How can a small helical protein hold on to a surface that is oily in the middle and charged at the edges? Nonpolar side chains must fit closely enough to exclude water, while polar ones must find partners or stay wet. A site on a PIN domain-containing protein from Streptomyces poses this problem, with valines and alanines flanked by arginines and a glutamate.

The target sequence is: MIGGYVLDAGAIRQLVQGRPAMVARVVVSVERIQILLVPTTALAAGLVGGDISPRRRGQADDALAAPVFDFHDLDRPTAPAVLELATMAGVDLATAHAAHLALRRPGRPVLTAHPAEPHKVHPGIETVELP

The 87-residue starting binder is: MDLREKYRETLGSTFFYINMALIAYKGPGITPEQREKIVEFVEEYYPDEAETFKKYAETEPPEEYGEDEKEVVERVRRLLERLERAA

Predicted structure:
């Protein structure tokens, strides 16, 4: 498989929490050289309200600095398109940002605990459901 | 250093080693003896993490591991075997 995955806010939260499926996905991606695309809106949303210790969060933050993660900012050229998707689909900004990245990169599914959310943006977006 | 080696450095972080150890500790095909070795590994190399590790090790595992988790279990098993040979 060429490419990798787009992570949504839930995927980031699961990783930071140390959830087995998400940790394992990162390990496998490193071994197979599969890049993990992270919208920075999803990074921010995934870190909000985490139920983990400050120590474990610090370790997770260090892990997120690894080169397997390719961070995509919501920059000025991108923001209007992402806002339009969020508004038209009725999804939060992080979901729309992840969907935007996936739509521009065929064959890169969104890793998500809630596949219905990216599918509100476009039903053709590939998803891989996290447990 | 090539790209593969650079990405594999990610697996050397405390976060990944502790979480891989947790996955393996609860993993299918892991014997009680191997579980003891995982605890000993954490206590020896990550002593500051040992209390937290034991707390999370007592939580219920997923009903069934997927292929990704099984791959992690096998990776930890190989590490334990290498450590035994080095001793």

All structures and binding effects here come from computation, and none is an experimental finding. Each variant is compared with the working design, the best one up to that point.

## L11R and I23V

What do L11R and I23V do to affinity? Predicted affinity falls sharply. In the starting binder, L11 on helix 1 rests against target V27 and V30, and I23 on helix 2 meets target P20 and V23. The variant cannot be placed reliably on the target. A charge among valines and a shortened nonpolar contact are both plausible causes.

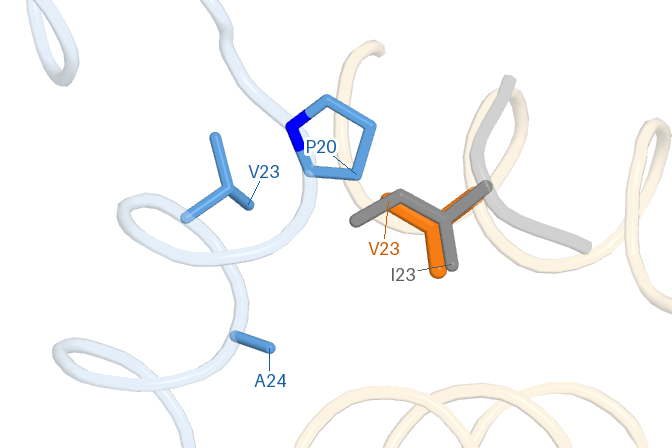
I23V beside target P20, V23 and A24, with the old side chain gray, the new one orange and target residues blue. In every panel, a dashed line is a polar contact in that particular model; the discussion ignores those that don't recur across predictions.

## T14Q and I23F

Suppose T14Q and I23F were present: would the binder be poorer? Yes, far poorer in the prediction. T14, on helix 2, only grazes target Q59 in the starting design, and the variant again has no dependable bound structure. An aromatic ring may be too bulky for the place I23 fills, though the glutamine could also contribute.

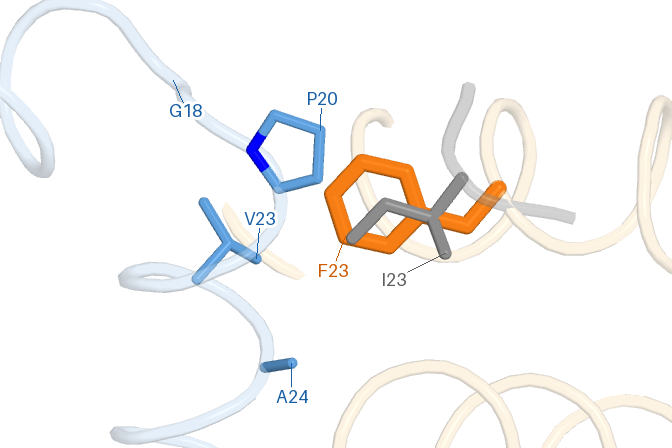
I23F near target G18, P20, V23 and A24.

## G12R and E49D

Does a variant with G12R and E49D lose or gain affinity? It is predicted to gain. Position 12, on helix 1, has no lasting target contact before or after. On helix 4, the shorter D49 keeps glutamate's salt bridge to target R55 and hydrogen bond to Q59. Binder R4 adds a hydrogen bond to the backbone of target E31, but the edited residues' own contacts do not explain the gain. Both edits enter the working design.

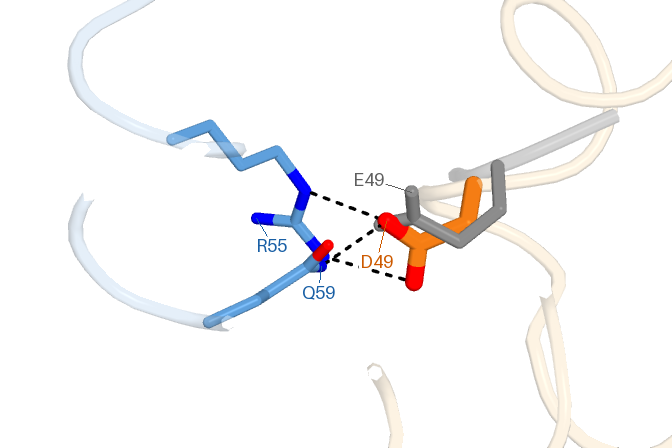
E49D with target R55 and Q59.

## R8N and V72Q

How does affinity respond to R8N and V72Q? The model shows a large drop. R8, on helix 1, forms a salt bridge with target E31, and V72, on helix 5, lies against target A24 and V27. Neither replacement holds a contact, the binder shifts, and its L3 and R4 leave target I33. Asparagine may be too short to reach, and glutamine too polar for its patch.

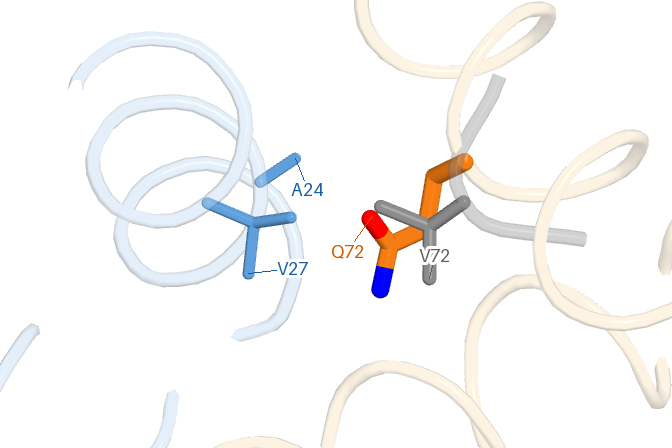
V72Q with target A24 and V27.

## K6I and T14S

Would K6I and T14S make a poorer binder? Yes, the prediction is poorer. On helix 1, I6 keeps lysine's contact with target P67 and adds V68. However, T14 leans on target Q59 in the working design, and serine hardly reaches it. Binder R4 and R8 also lose their bonds to target E31, and binder Y56 its hydrogen bond to target R56. These losses may outweigh the added nonpolar contact.

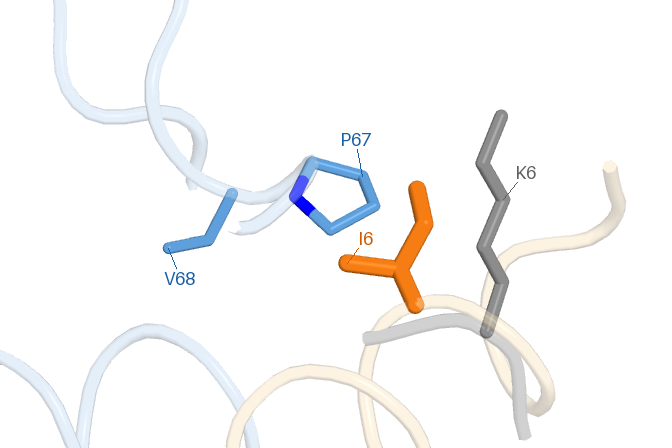
K6I with target P67 and V68.

## L11M and T14S

Is affinity lost or gained with L11M and T14S? It is lost, according to the model. Methionine still meets target V27 and V30, but S14 again has little hold on Q59, and binder F16 slips from target L15 and V23. Threonine's methyl group or leucine's branched shape may help seat this region.

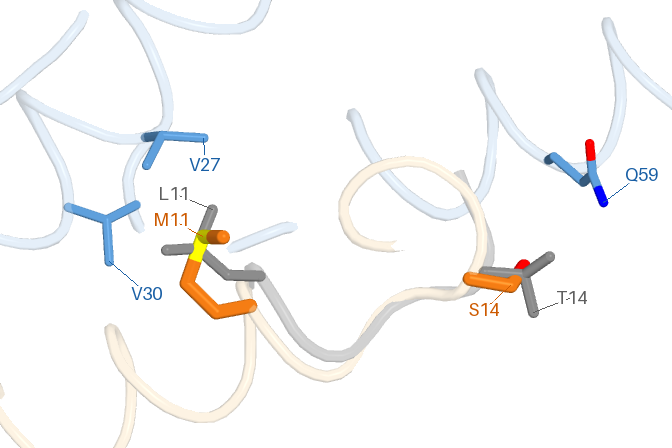
L11M and T14S with target V27, V30 and Q59.

## D48E and V72A

What is the effect of D48E and V72A? Computed affinity decreases greatly. Either acid at position 48, on helix 4, merely brushes target R55. A72 keeps target A24 but loses V27, suggesting that alanine underfills the site. Elsewhere, binder R8 loses its salt bridge to target E31, and binder R75 approaches target R32, a like charge.

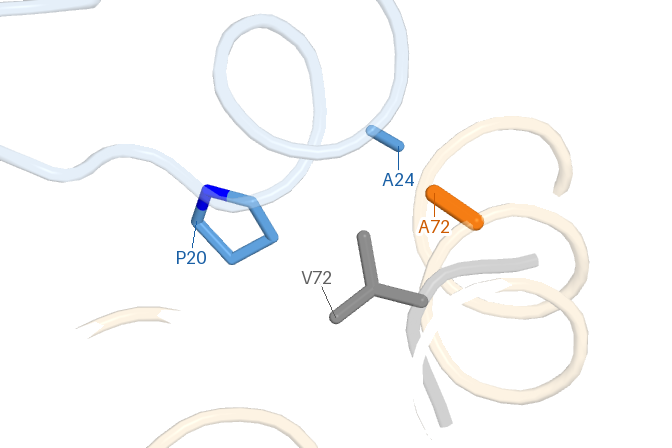
V72A with target P20 and A24, the old binder laid onto the new pose.

## I23M and V72M

If I23M and V72M were present, would binding suffer? Yes, it is predicted to suffer badly. M72 retains target A24 and V27, while M23 keeps P20 but loses target V23. Binder M20 also parts from target V27, and binder D68 from A24. Both edits stay nonpolar, so shape probably matters: a long, flexible chain may not fit like a compact, branched one.

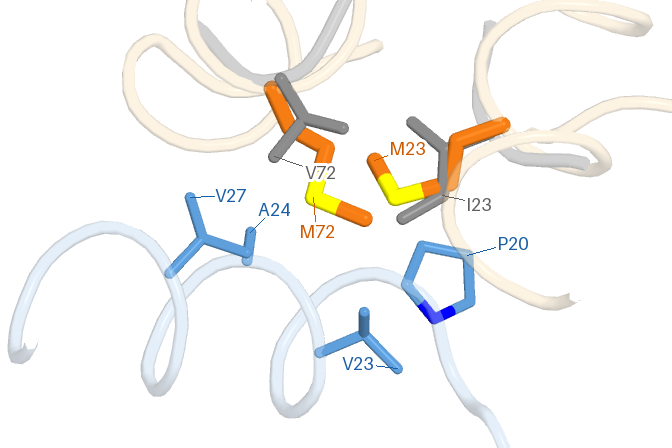
V72M and I23M with target P20, V23, A24 and V27.

## L11M and T14Q

Does pairing L11M with T14Q lose or gain affinity? The pair brings a predicted loss. M11 again preserves the contacts with target V27 and V30, while Q14 only skims target R55 and Q59. Binder Y7 loses target I35. Neither a shorter nor a longer residue reproduces threonine's contact, but with L11M in both variants, the blame cannot be divided.

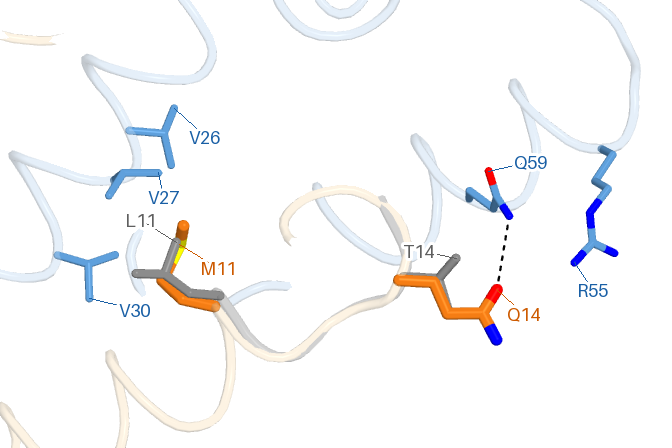
L11M and T14Q with target V26, V27, V30, R55 and Q59.

## L11A and F15V

What happens to affinity with L11A and F15V? It falls steeply in the model. F15, on helix 2, spreads its ring over target L15, V16, Q59, A60 and A63, while L11 covers V27 and V30. With both shortened, no reliable complex emerges, probably because too much nonpolar surface is gone from the center of the interface.

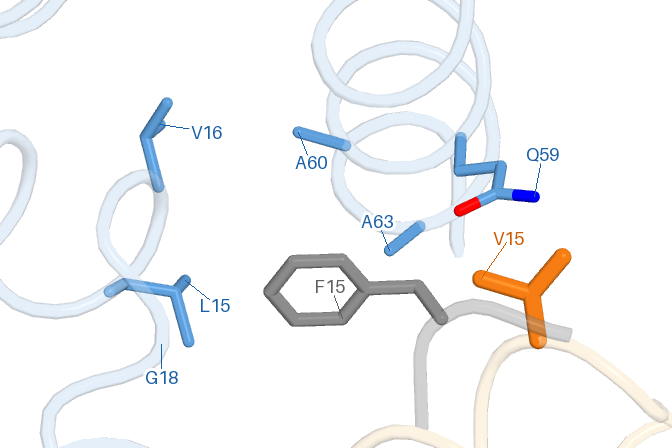
F15V with target L15, V16, G18, Q59, A60 and A63, the variant laid onto the earlier design's pose.

## Y7W and E69D

Suppose the binder carried Y7W and E69D: would it be poorer? Yes, it is expected to be much poorer. Y7, on helix 1, nestles among target I33, I35, P67 and V68, and E69, on helix 5, lies along target P20 and A21. The variant's placement is uncertain. Tryptophan may crowd its pocket, or aspartate may bring its charge too near nonpolar residues.

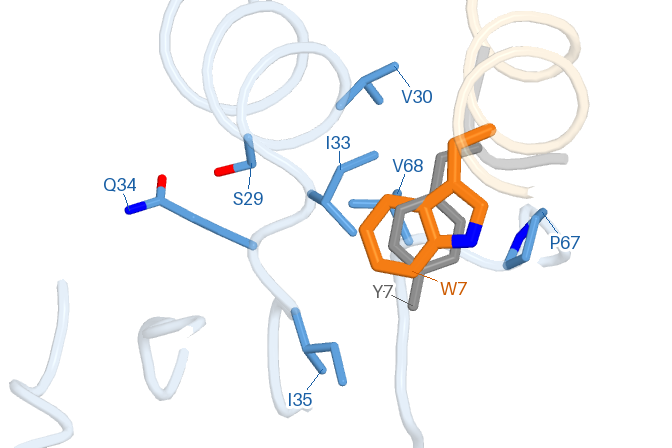
Y7W with target S29, V30, I33, Q34, I35, P67 and V68.

## Y7L and R8Q

Do Y7L and R8Q lose or gain affinity? Together they give a predicted gain. L7 keeps tyrosine's partners, target I33, I35, P67 and V68. Q8 trades the salt bridge to target E31 for a hydrogen bond and also lies against V30, while binder T10 now reaches target V68. Leucine may suit this aliphatic pocket, and glutamine may have the reach that asparagine lacked, although neither is tested alone. Both edits join the working design.

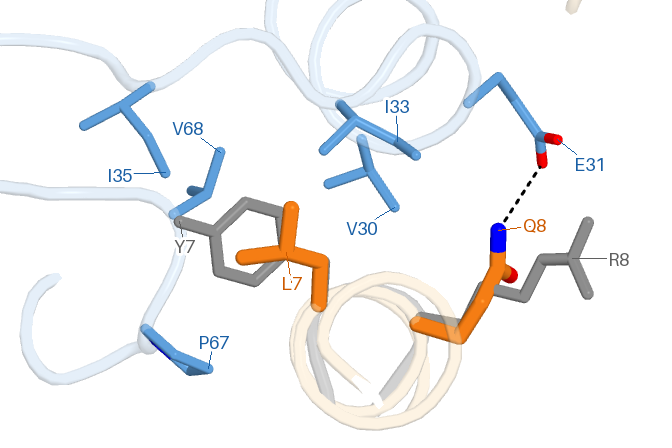
Y7L and R8Q with target V30, E31, I33, I35, P67 and V68.

## D48E and D49A

How do D48E and D49A affect affinity? Modelled affinity decreases. Position 48 stays at the fringe of target R55, whereas A49 gives up both the salt bridge to R55 and the hydrogen bond to target Q59. Removing that carboxylate is the likelier cause, since E48 does not take over its role.

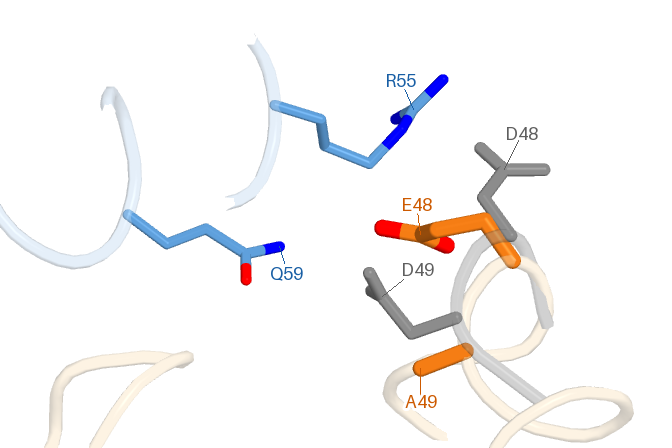
D49A and D48E with target R55 and Q59.

## R4K and D68L

Would R4K and D68L weaken the binder? No, it is predicted to be about as good as before. K4, on helix 1, still touches target I33 but drops the hydrogen bond to the E31 backbone. L68, on helix 5, stays against target A24, R25 and V28 without aspartate's salt bridge to R25. These bonds may be worth little, or leucine's nonpolar surface may compensate. The working design stands.

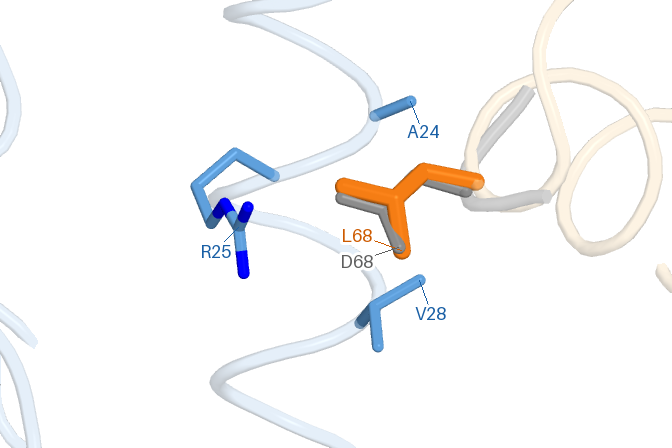
D68L with target A24, R25 and V28.

## D48E and E60P

Is affinity lost or gained with D48E and E60P? Neither, as far as the model can tell. E48 now forms a salt bridge with target R55, and loop position 60 remains out of steady contact. Binder P62 meets target P20, and binder Y56 regains a hydrogen bond to target R56, yet these additions bring no evident benefit. The edits are not kept, but the result suggests that D48E's partners drove the earlier losses.

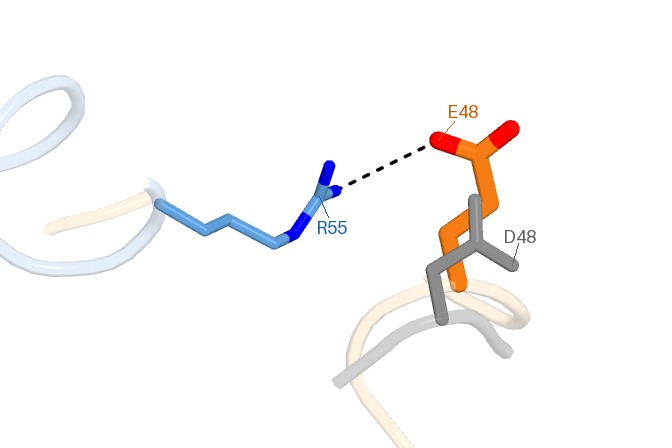
D48E with target R55.

## D2S and D68L

What do D2S and D68L do to affinity? They have no discernible predicted effect. Position 2, in the binder's opening loop, engages the target with neither side chain. L68 again keeps target A24, R25 and V28 and forgoes the salt bridge, strengthening the inference that this position needs no charge. Neither edit is carried forward.

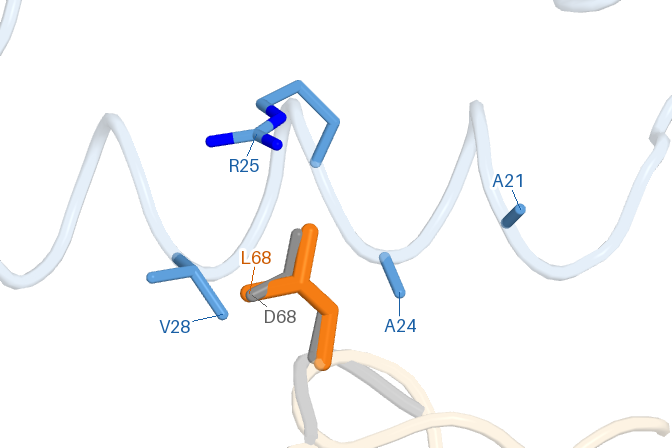
D68L with target A21, A24, R25 and V28.

## R4K and Y56A

Suppose R4K and Y56A were present: would the binder be poorer? No, about the same in the prediction. K4 again holds target I33 without the backbone hydrogen bond to E31. On helix 4, alanine gives up the contact between binder Y56 and target R56. Both interactions appear dispensable, and the working design is unchanged.

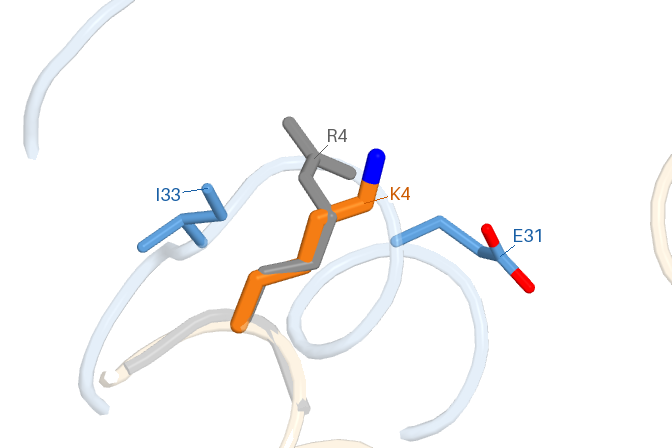
R4K with target E31 and I33.

## What the target wants

The best design carries Y7L, R8Q, G12R and E49D. It has a confidently modelled interface and is predicted to bind far better than the start.

Its sequence is: MDLREKLQETLRSTFFYINMALIAYKGPGITPEQREKIVEFVEEYYPDDAETFKKYAETEPPEEYGEDEKEVVERVRRLLERLERAA

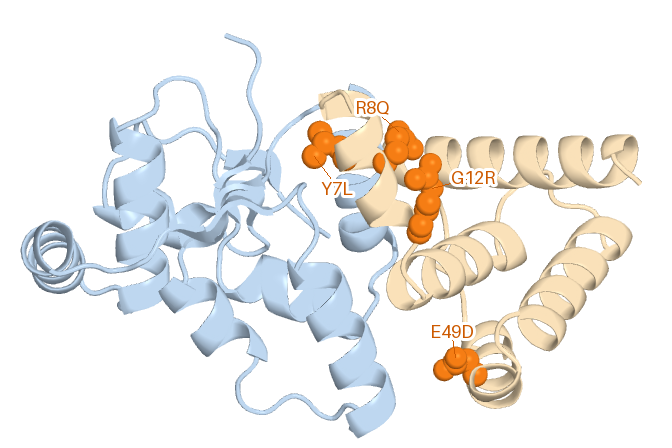
The whole final complex, with the target pale blue, the binder pale orange and side chains that differ from the start as orange spheres.

Because the edits come in pairs, lessons about single positions remain inferences. The predictions favor a closely fitted nonpolar center: binder L7 among target I33, I35, P67 and V68, L11 on target V27 and V30, and F15 across target L15, A60 and A63. They also favor compact, branched side chains, with I23 against target P20 and V23, V72 against target A24 and V27, and T14 beside target Q59.

At the polar edge, they favor an acid at binder position 49 for target R55 and Q59, and a side chain at position 8 long enough to bond with target E31. Binder positions 2, 4, 48, 56, 60 and 68 appear tolerant of the substitutions tried. The predictions weigh against putting charged or polar groups on the central valines, shortening the residues that cover them, forcing in larger rings, or treating methionine as a substitute for a branched side chain.